# Reading a nanobody interface, swap by swap

Let's begin with the surface our binder covers: a patch of helices, a short strand and neighbouring loops. It belongs to a putative pre-16S rRNA nuclease from Bacillota, and the binder is a nanobody. Every structure and binding effect here is computed, and none is measured.

Here is the target: MRIMGLDYGTKTVGVAISDALGLTAQGIETIQRKEENKLRRTLARIEELVSEYEVEKIVLGFPKHMNNDIGERAEKSLEFRDMLARRTGLEVIMWDERLTTVEAERTLIESNVRRENRKKYIDKIAAIFILQGYLDSVYLQRQTGQGK

And here is the starting nanobody: QVQLVESGGGLVQPGGSLRLSCAASGFSGVGTILYYMGWFRQAPGQGLEAVAAIRLIRGFIYYADSVKGRFTISRDNSKNTLYLQMNSLRAEDTAVYYCAALFIFFDEDFPSEWYWGQGTLVTVSS

Predicted starting complex, target first:
């Protein structure tokens, strides 16, 4: 069983997919689009990846802090969730991303990536961290005997 | 270029112990992040199984259920060496054991990539 992690951005979607053993999140690609609301080709590409990798579940990043910008992004993420579920027929789990973007940016800074290039890469790395957080939570739940 | 070299395999009786080592070298500089190191194994006629792994970002340790409590993964950053201490070995632990490292490449738009060692054979037999 493979699980897909997505970081839904303004004009990009970062894609990660778990290994076949469900241990690690592996970065796959960043899907580009010309306009924020032109999602048809983006969704089609996700469907292709779902088929190619035999993905059975999607984990979508979800911003939890509420202000005008974060609230608007949370609403758009829920709309994207609904589109994903409709187009793929898969379960889409919303996953708290409050720390993953900060950690992705910190990782880029510590790796000496120039500020001008950080936004180029942050979606791919954030998608990896979103999916990895979910995979870790599943592992830890099994380890504690809490189930699920 | 990245190189991973395993050692420490061999023949051991059930209940015995072995310590595997993996010397890592050749990591690139800017544009890559070492994300995971781990041990994988493949028994004859079987698929690849993740045995134990350490995530270097935010520190996380994984063990397969089949080895939990018997195997211990560790690393020595000063020597770029990964270890697997295997205790209470069983016949079903017989396999080729691979050291592996997972990198994130962010300077170019291409997938994350595992690098693999050559493997070291562990045989548990009376």
């Amino acid at each position: 069983m493979r699980i897909m992690g997505l970081d839904y951005g303004t004009k990009t979607v970062g894609v990660a997919i778990s290994d076949a053993l469900g241990l690690t999140a592996q970065g796959i690609e960043t899907i580009q689009r010309k306009e924020e609301n032109k999602l048809r080709r983006t969704l089609a590409r996700i469907e292709e990846l779902v088929s190619e990798y035999e993905v059975e579940k999607i984990v979508l990043g979800f911003p939890k802090h509420m202000n005008n910008d974060i609230g608007e992004r949370a609403e758009k993420s829920l709309e994207f969730r609904d589109m994903l579920a409709r187009r793929t027929g898969l379960e889409v789990i919303m996953w708290d991303e409050r720390l993953t973007t900060v950690e992705a940016e910190r990782t880029l800074i510590e790796s000496n990536v120039r500020r001008e290039n950080r936004k180029k890469y942050i979606d791919k790395i954030a998608a990896i961290f979103i999916l990895q957080g979910y995979l870790d939570s599943v592992y830890l739940q099994r380890q504690t005997g809490q189930g699920k | 270029q990245v190189q991973l070299v395993e050692s420490g395999g061999g023949l051991v009786q059930p209940g015995g112990s072995l310590r595997l080592s993996c010397a890592a070298s050749g990591f690139s500089g800017v544009g890559t992040i070492l994300y995971y190191m781990g041990w994988f194994r493949q028994a004859p006629g079987q698929g690849l199984e993740a045995v134990a792994a350490i995530r270097l970002i935010r520190g996380f340790i994984y063990y397969a259920d089949s080895v939990k409590g018997r195997f211990t993964i560790s690393r020595d950053n000063s020597k770029n060496t990964l270890y697997l201490q295997m205790n209470s070995l069983r016949a079903e632990d017989t396999a080729v054991y691979y050291c592996a490292a997972l990198f994130i490449f962010f300077d170019e738009d291409f997938p994350s990539e595992w690098y693999w060692g050559q493997g070291t054979l562990v045989t548990v037999s009376s």

Numbering runs sequentially along each chain, without an antibody scheme. Swaps are always in the binder, and each design is built on and compared with the best so far, the baseline. We begin from a nanobody with no reliably predicted position on the target.

## E108→P

For the E108→P variant, predicted affinity falls relative to the baseline. Proline removes a charge and constrains the backbone of the CDR3 loop, but neither version docks convincingly, so contacts offer no explanation. We keep the starting sequence.

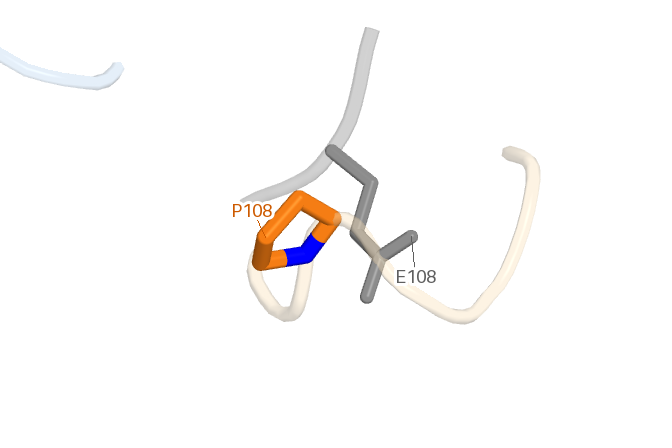
E108→P, with the old binder laid onto the new pose: the old side chain is gray and the new orange, while target residues, blue elsewhere, are too distant to appear. Dashes in these pictures mark polar contacts in a single prediction; only those that persist from model to model count as bonds in the text.

## I104→R and F110→L

Following I104→R and F110→L, modelled binding is reduced. CDR3 gains a positive charge and loses an aromatic ring. Its placement remains uncertain, we cannot separate the two effects, and neither swap stays.

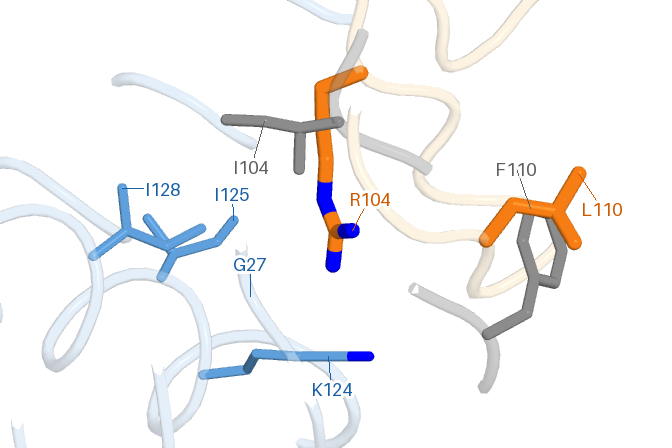
I104→R and F110→L beside target G27, K124, I125 and I128.

## F106→L and S112→T

A note on F106→L and S112→T: predicted binding goes up, and we now have a credible pose. In CDR3, L106 nestles against target L108 and Y121, while its backbone hydrogen-bonds to target K124. Binder T112 rests on target Q26 and I128 and hydrogen-bonds to the backbone of target G27.

Leucine may fit this hydrophobic spot better than a ring, and threonine offers a methyl group alongside its hydroxyl. Either could be responsible, and both enter the baseline.

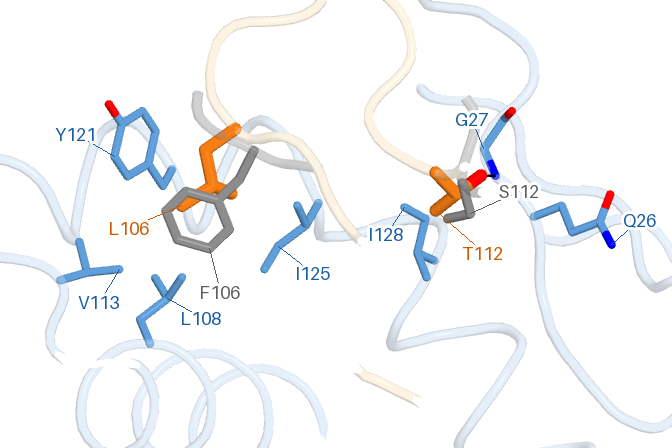
F106→L and S112→T among target Q26, G27, L108, Y121 and I128.

## F110→I

For the F110→I variant, computed affinity stays about level. The CDR3 phenylalanine lies along target G27, I28 and E29, whereas isoleucine makes no lasting contact. Apparently a visible contact can be dispensable. The baseline keeps F110.

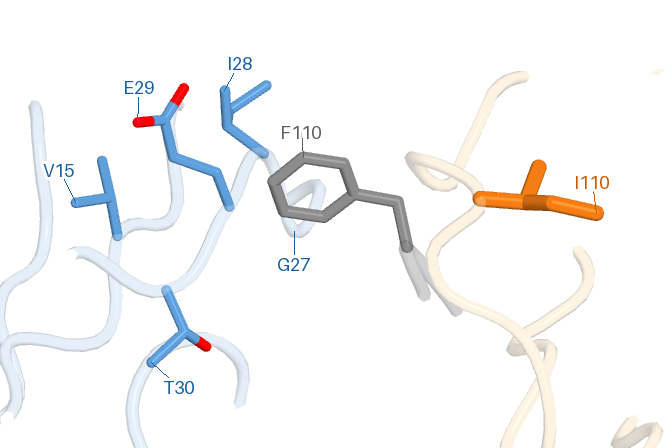
F110→I near target G27, I28 and E29.

## G29→P and L106→D

Following G29→P and L106→D, predicted binding is greatly reduced, and the pose becomes unreliable. Binder G29, in CDR1, only grazes target S111, while binder L106 sits against target L108 and Y121. Putting a carboxylate on that greasy surface is probably costly, though proline could also distort CDR1. Both are dropped.

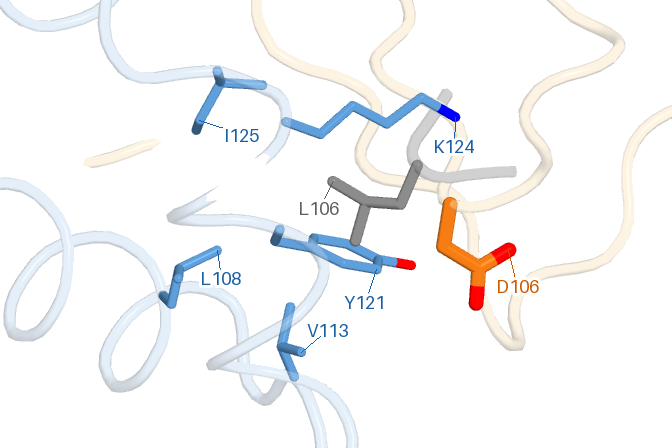
L106→D amid target L108, V113, Y121, K124 and I125.

## Y62→D

A note on Y62→D: expected binding goes down. This CDR2 tyrosine leans on target L23 and Y139, and with aspartate the binder has no dependable placement. A short, charged side chain presumably cannot replace the ring's broad packing face. Y62 stays.

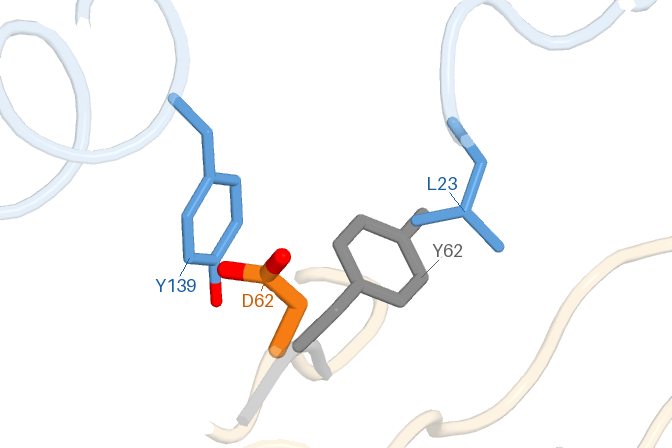
Y62→D beside target L23 and Y139, with the variant laid onto the earlier pose.

## L102→F

For the L102→F variant, predicted affinity rises. Both side chains touch target T24 from CDR3. Elsewhere, binder W114 gains a hydrogen bond to that threonine, and binder R58 loses its salt bridge to target E103. The larger ring may seat the loop more favorably, and F102 joins the baseline.

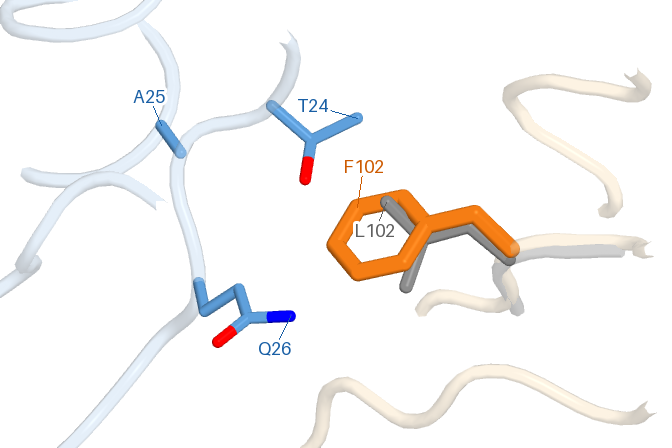
L102→F next to target T24, A25 and Q26.

## I33→Y, I61→L and L106→I

Following I33→Y, I61→L and L106→I, modelled binding is sharply reduced, and no trustworthy pose remains. In the baseline, binder I33 meets target T107 and S111, binder I61 brushes target Y139, and binder L106 lies against target L108 and Y121. Tyrosine may crowd its helix, or isoleucine may branch too near the backbone to replace leucine. We cannot tell which, and carry none forward.

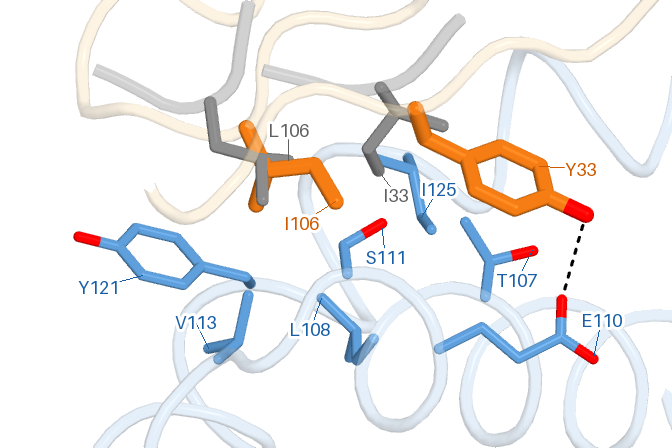
L106→I and I33→Y with target T107, L108, S111 and Y121.

## I57→N and D107→S

A note on I57→N and D107→S: computed binding goes down. In CDR2, isoleucine's packing against target T107 and E110 gives way to asparagine's glancing contact with target E103 and F129. In CDR3, serine loses aspartate's hydrogen bond to target Y121, perhaps for lack of reach.

Other contacts shift too: binder R58 regains its salt bridge to target E103, while binder Y36 loses a hydrogen bond to target D136. The cause is unresolved, and the baseline stands.

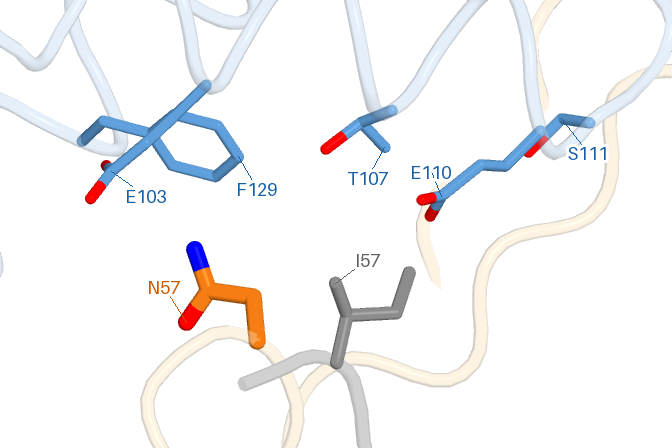
I57→N among target E103, T107, E110 and F129.

## A53→Y

For the A53→Y variant, predicted affinity falls. The CDR2 alanine touches target L23; tyrosine also bonds to that residue's backbone and reaches target T24. But look at what goes missing: binder Y36 and Y63 lose hydrogen bonds to target D136 and Y139, respectively, and binder F40 leaves target L21. The extra bulk seems to buy local contact at its neighbours' expense, so alanine stays.

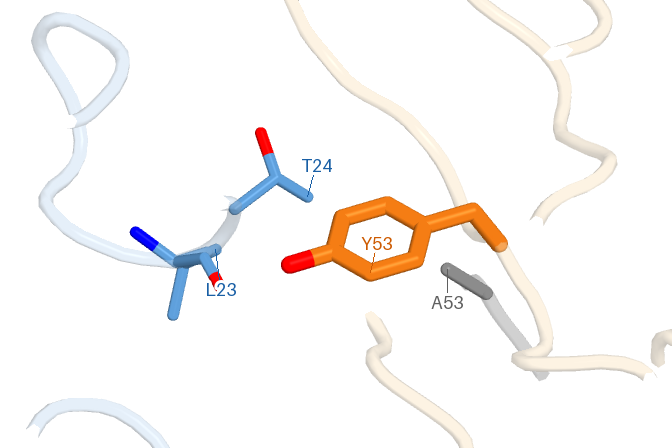
A53→Y beside target L23 and T24.

## R58→H and D109→Y

Following R58→H and D109→Y, expected binding is reduced. In CDR2, histidine removes a close approach of like charges with target R106 and lies against target E103 and R106, which sounds helpful. However, binder W114 loses its hydrogen bond to target T24. CDR3 position 109 makes no persistent contact either way. These contacts give no clear explanation, and we keep neither swap.

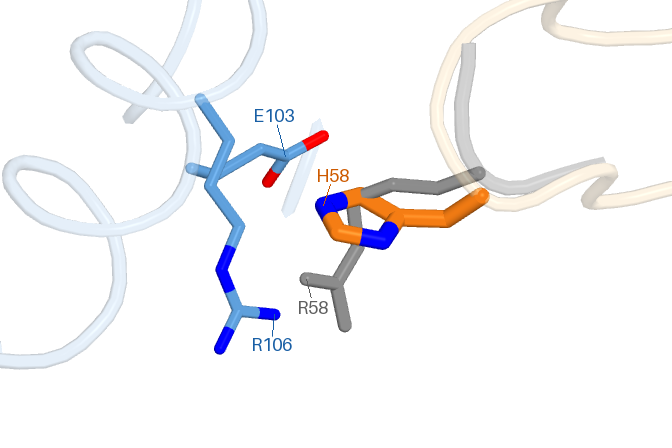
R58→H with target E103 and R106.

## Y35→H, Y36→T and I57→N

A note on Y35→H, Y36→T and I57→N: predicted binding goes up. In CDR1, position 35 trades a hydrogen bond to target E103 and packing against target T107 and F129 for contact with target Q132. Position 36 lets go of target T24, Q132 and D136. In CDR2, N57 hydrogen-bonds to target T107, where isoleucine simply packs.

Now watch the binder's arginines. R58 forms salt bridges with target E103 and D136, and R55 bonds to the backbone of target L23. Removing the tyrosines may free those acidic residues for a charged partner. All three swaps enter the baseline, with no separate credit, especially as I57→N also appears in a losing design.

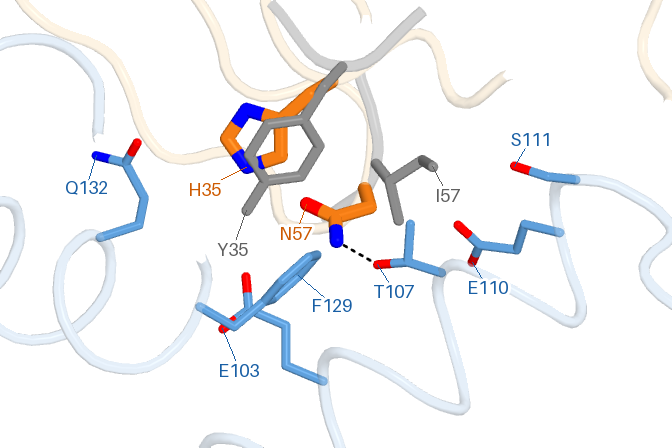
I57→N and Y35→H among target E103, T107, F129 and Q132.

## T32→G and D107→S

For the variant with T32→G and D107→S, modelled affinity falls. CDR1 position 32 skims target S111 either way. Serine again loses the hydrogen bond to target Y121, and neighbouring binder L106 loses its backbone bond to target K124. This suggests that D107 steadies CDR3, although we never see it changed alone. Both swaps are discarded.

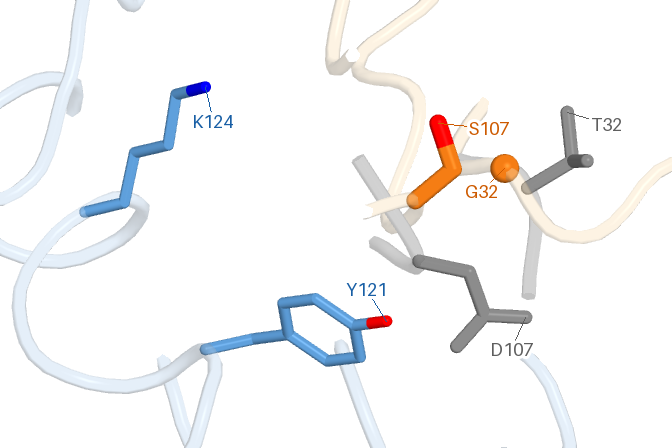
D107→S and T32→G, with target Y121 and K124.

## E108→D and F110→K

Following E108→D and F110→K, predicted binding is reduced. Binder D108 makes a backbone hydrogen bond to target K124, which glutamate hardly touches, but binder K110 abandons the ring's contacts with target G27 and I28. Since isoleucine is tolerated at 110 in an earlier baseline, lysine's charge may matter more than the lost packing. The baseline is unchanged.

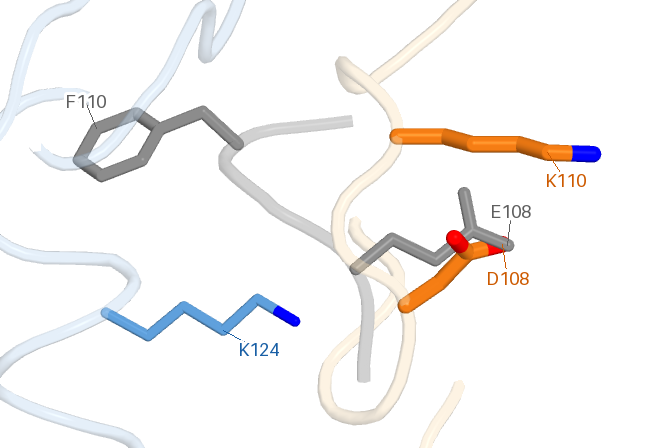
F110→K and E108→D near target K124, with the old binder laid onto the new pose.

## T32→I and T112→D

A note on T32→I and T112→D: computed binding goes down. Binder position 32 still just brushes target S111. At 112, aspartate loses threonine's hydrogen bond to the backbone of target G27 and most of its contact with target I128. A carboxylate offers neither a hydroxyl donor nor a methyl group, making it the likelier culprit. Neither swap stays.

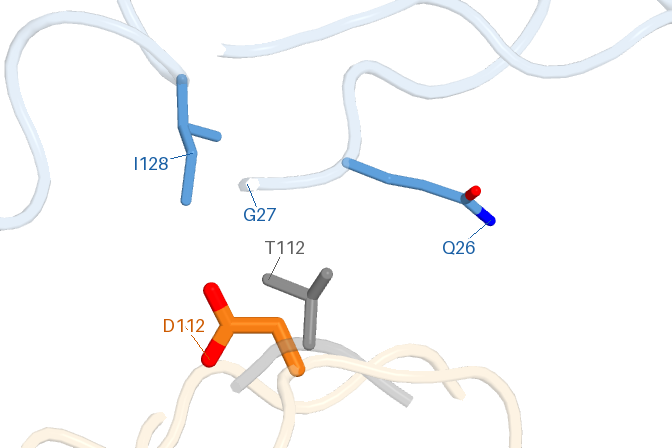
T112→D beside target Q26, G27 and I128.

## I33→S, R55→L and Y62→V

For the variant with I33→S, R55→L and Y62→V, predicted affinity falls steeply, and the binder can no longer be placed with confidence. Consider what these residues do in the baseline. I33 rests on target T107, R55 pairs with target D136 and bonds to the backbone of target L23, and Y62 spans target L23 and Y139. Any of these losses could contribute, and we retain all three residues.

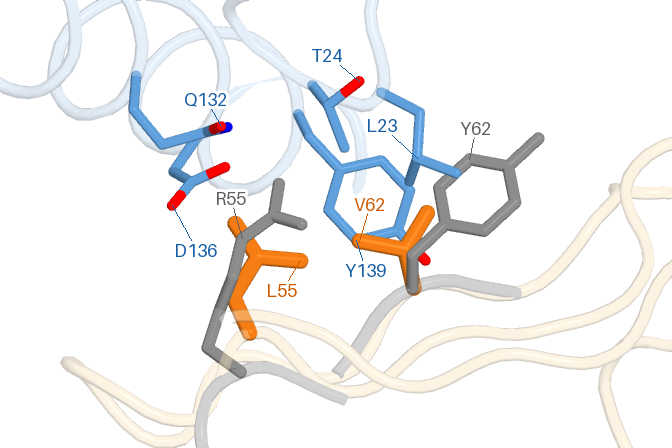
R55→L and Y62→V near target L23, Q132, D136 and Y139, with the variant laid onto the earlier pose.

## G59→P and E108→D

Following G59→P and E108→D, modelled binding is enhanced. Binder D108 again turns a faint contact with target K124 into a backbone hydrogen bond, while binder N57 loses its bond to target T107. Position 59 has no sustained target contact before or after, so proline might act by stiffening CDR2. With E108→D present in both a loss and a gain, its own contribution remains open. Both swaps are kept.

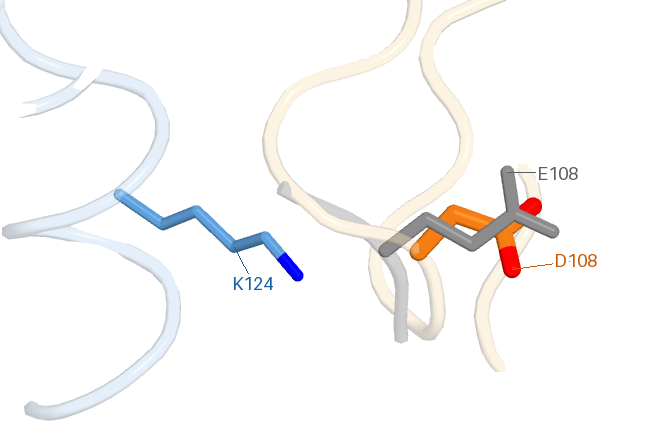
E108→D beside target K124.

## What this target asks of a binder

That design is the best overall, with a confident pose and far better predicted binding than the start. It carries Y35→H, Y36→T, I57→N, G59→P, L102→F, F106→L, E108→D and S112→T.

Its sequence is: QVQLVESGGGLVQPGGSLRLSCAASGFSGVGTILHTMGWFRQAPGQGLEAVAAIRLNRPFIYYADSVKGRFTISRDNSKNTLYLQMNSLRAEDTAVYYCAAFFIFLDDDFPTEWYWGQGTLVTVSS

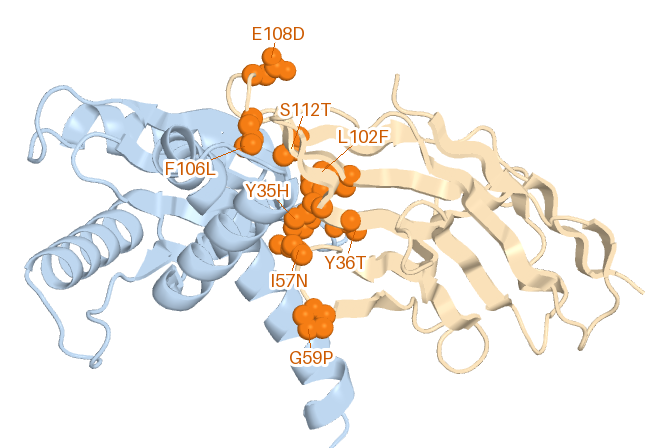
The whole final complex, with the target pale blue, the binder pale orange and side chains that differ from the start as orange spheres.

So what do we take away? In CDR3, the predictions favor leucine at 106 against target L108 and Y121, and an aromatic ring at 102 over target T24 and Q26. Around these, they favor short hydrogen-bonding residues: D107 for target Y121, T112 for the backbone of target G27, and possibly D108, whose backbone meets target K124.

In CDR2, they favor arginines at 55 and 58 facing the acidic patch of target E103 and D136, and a ring at 62 across target L23 and Y139. Binder F60 adds packing nearby, though it goes untested. In CDR1, the favored design keeps I33 against target T107 and has residues smaller than tyrosine at 35 and 36.

The predictions discourage bulk at binder position 53 and aspartate at 62. More tentatively, because those swaps come in groups, they also discourage aspartate at 106 or 112, lysine at 110 and serine at 107.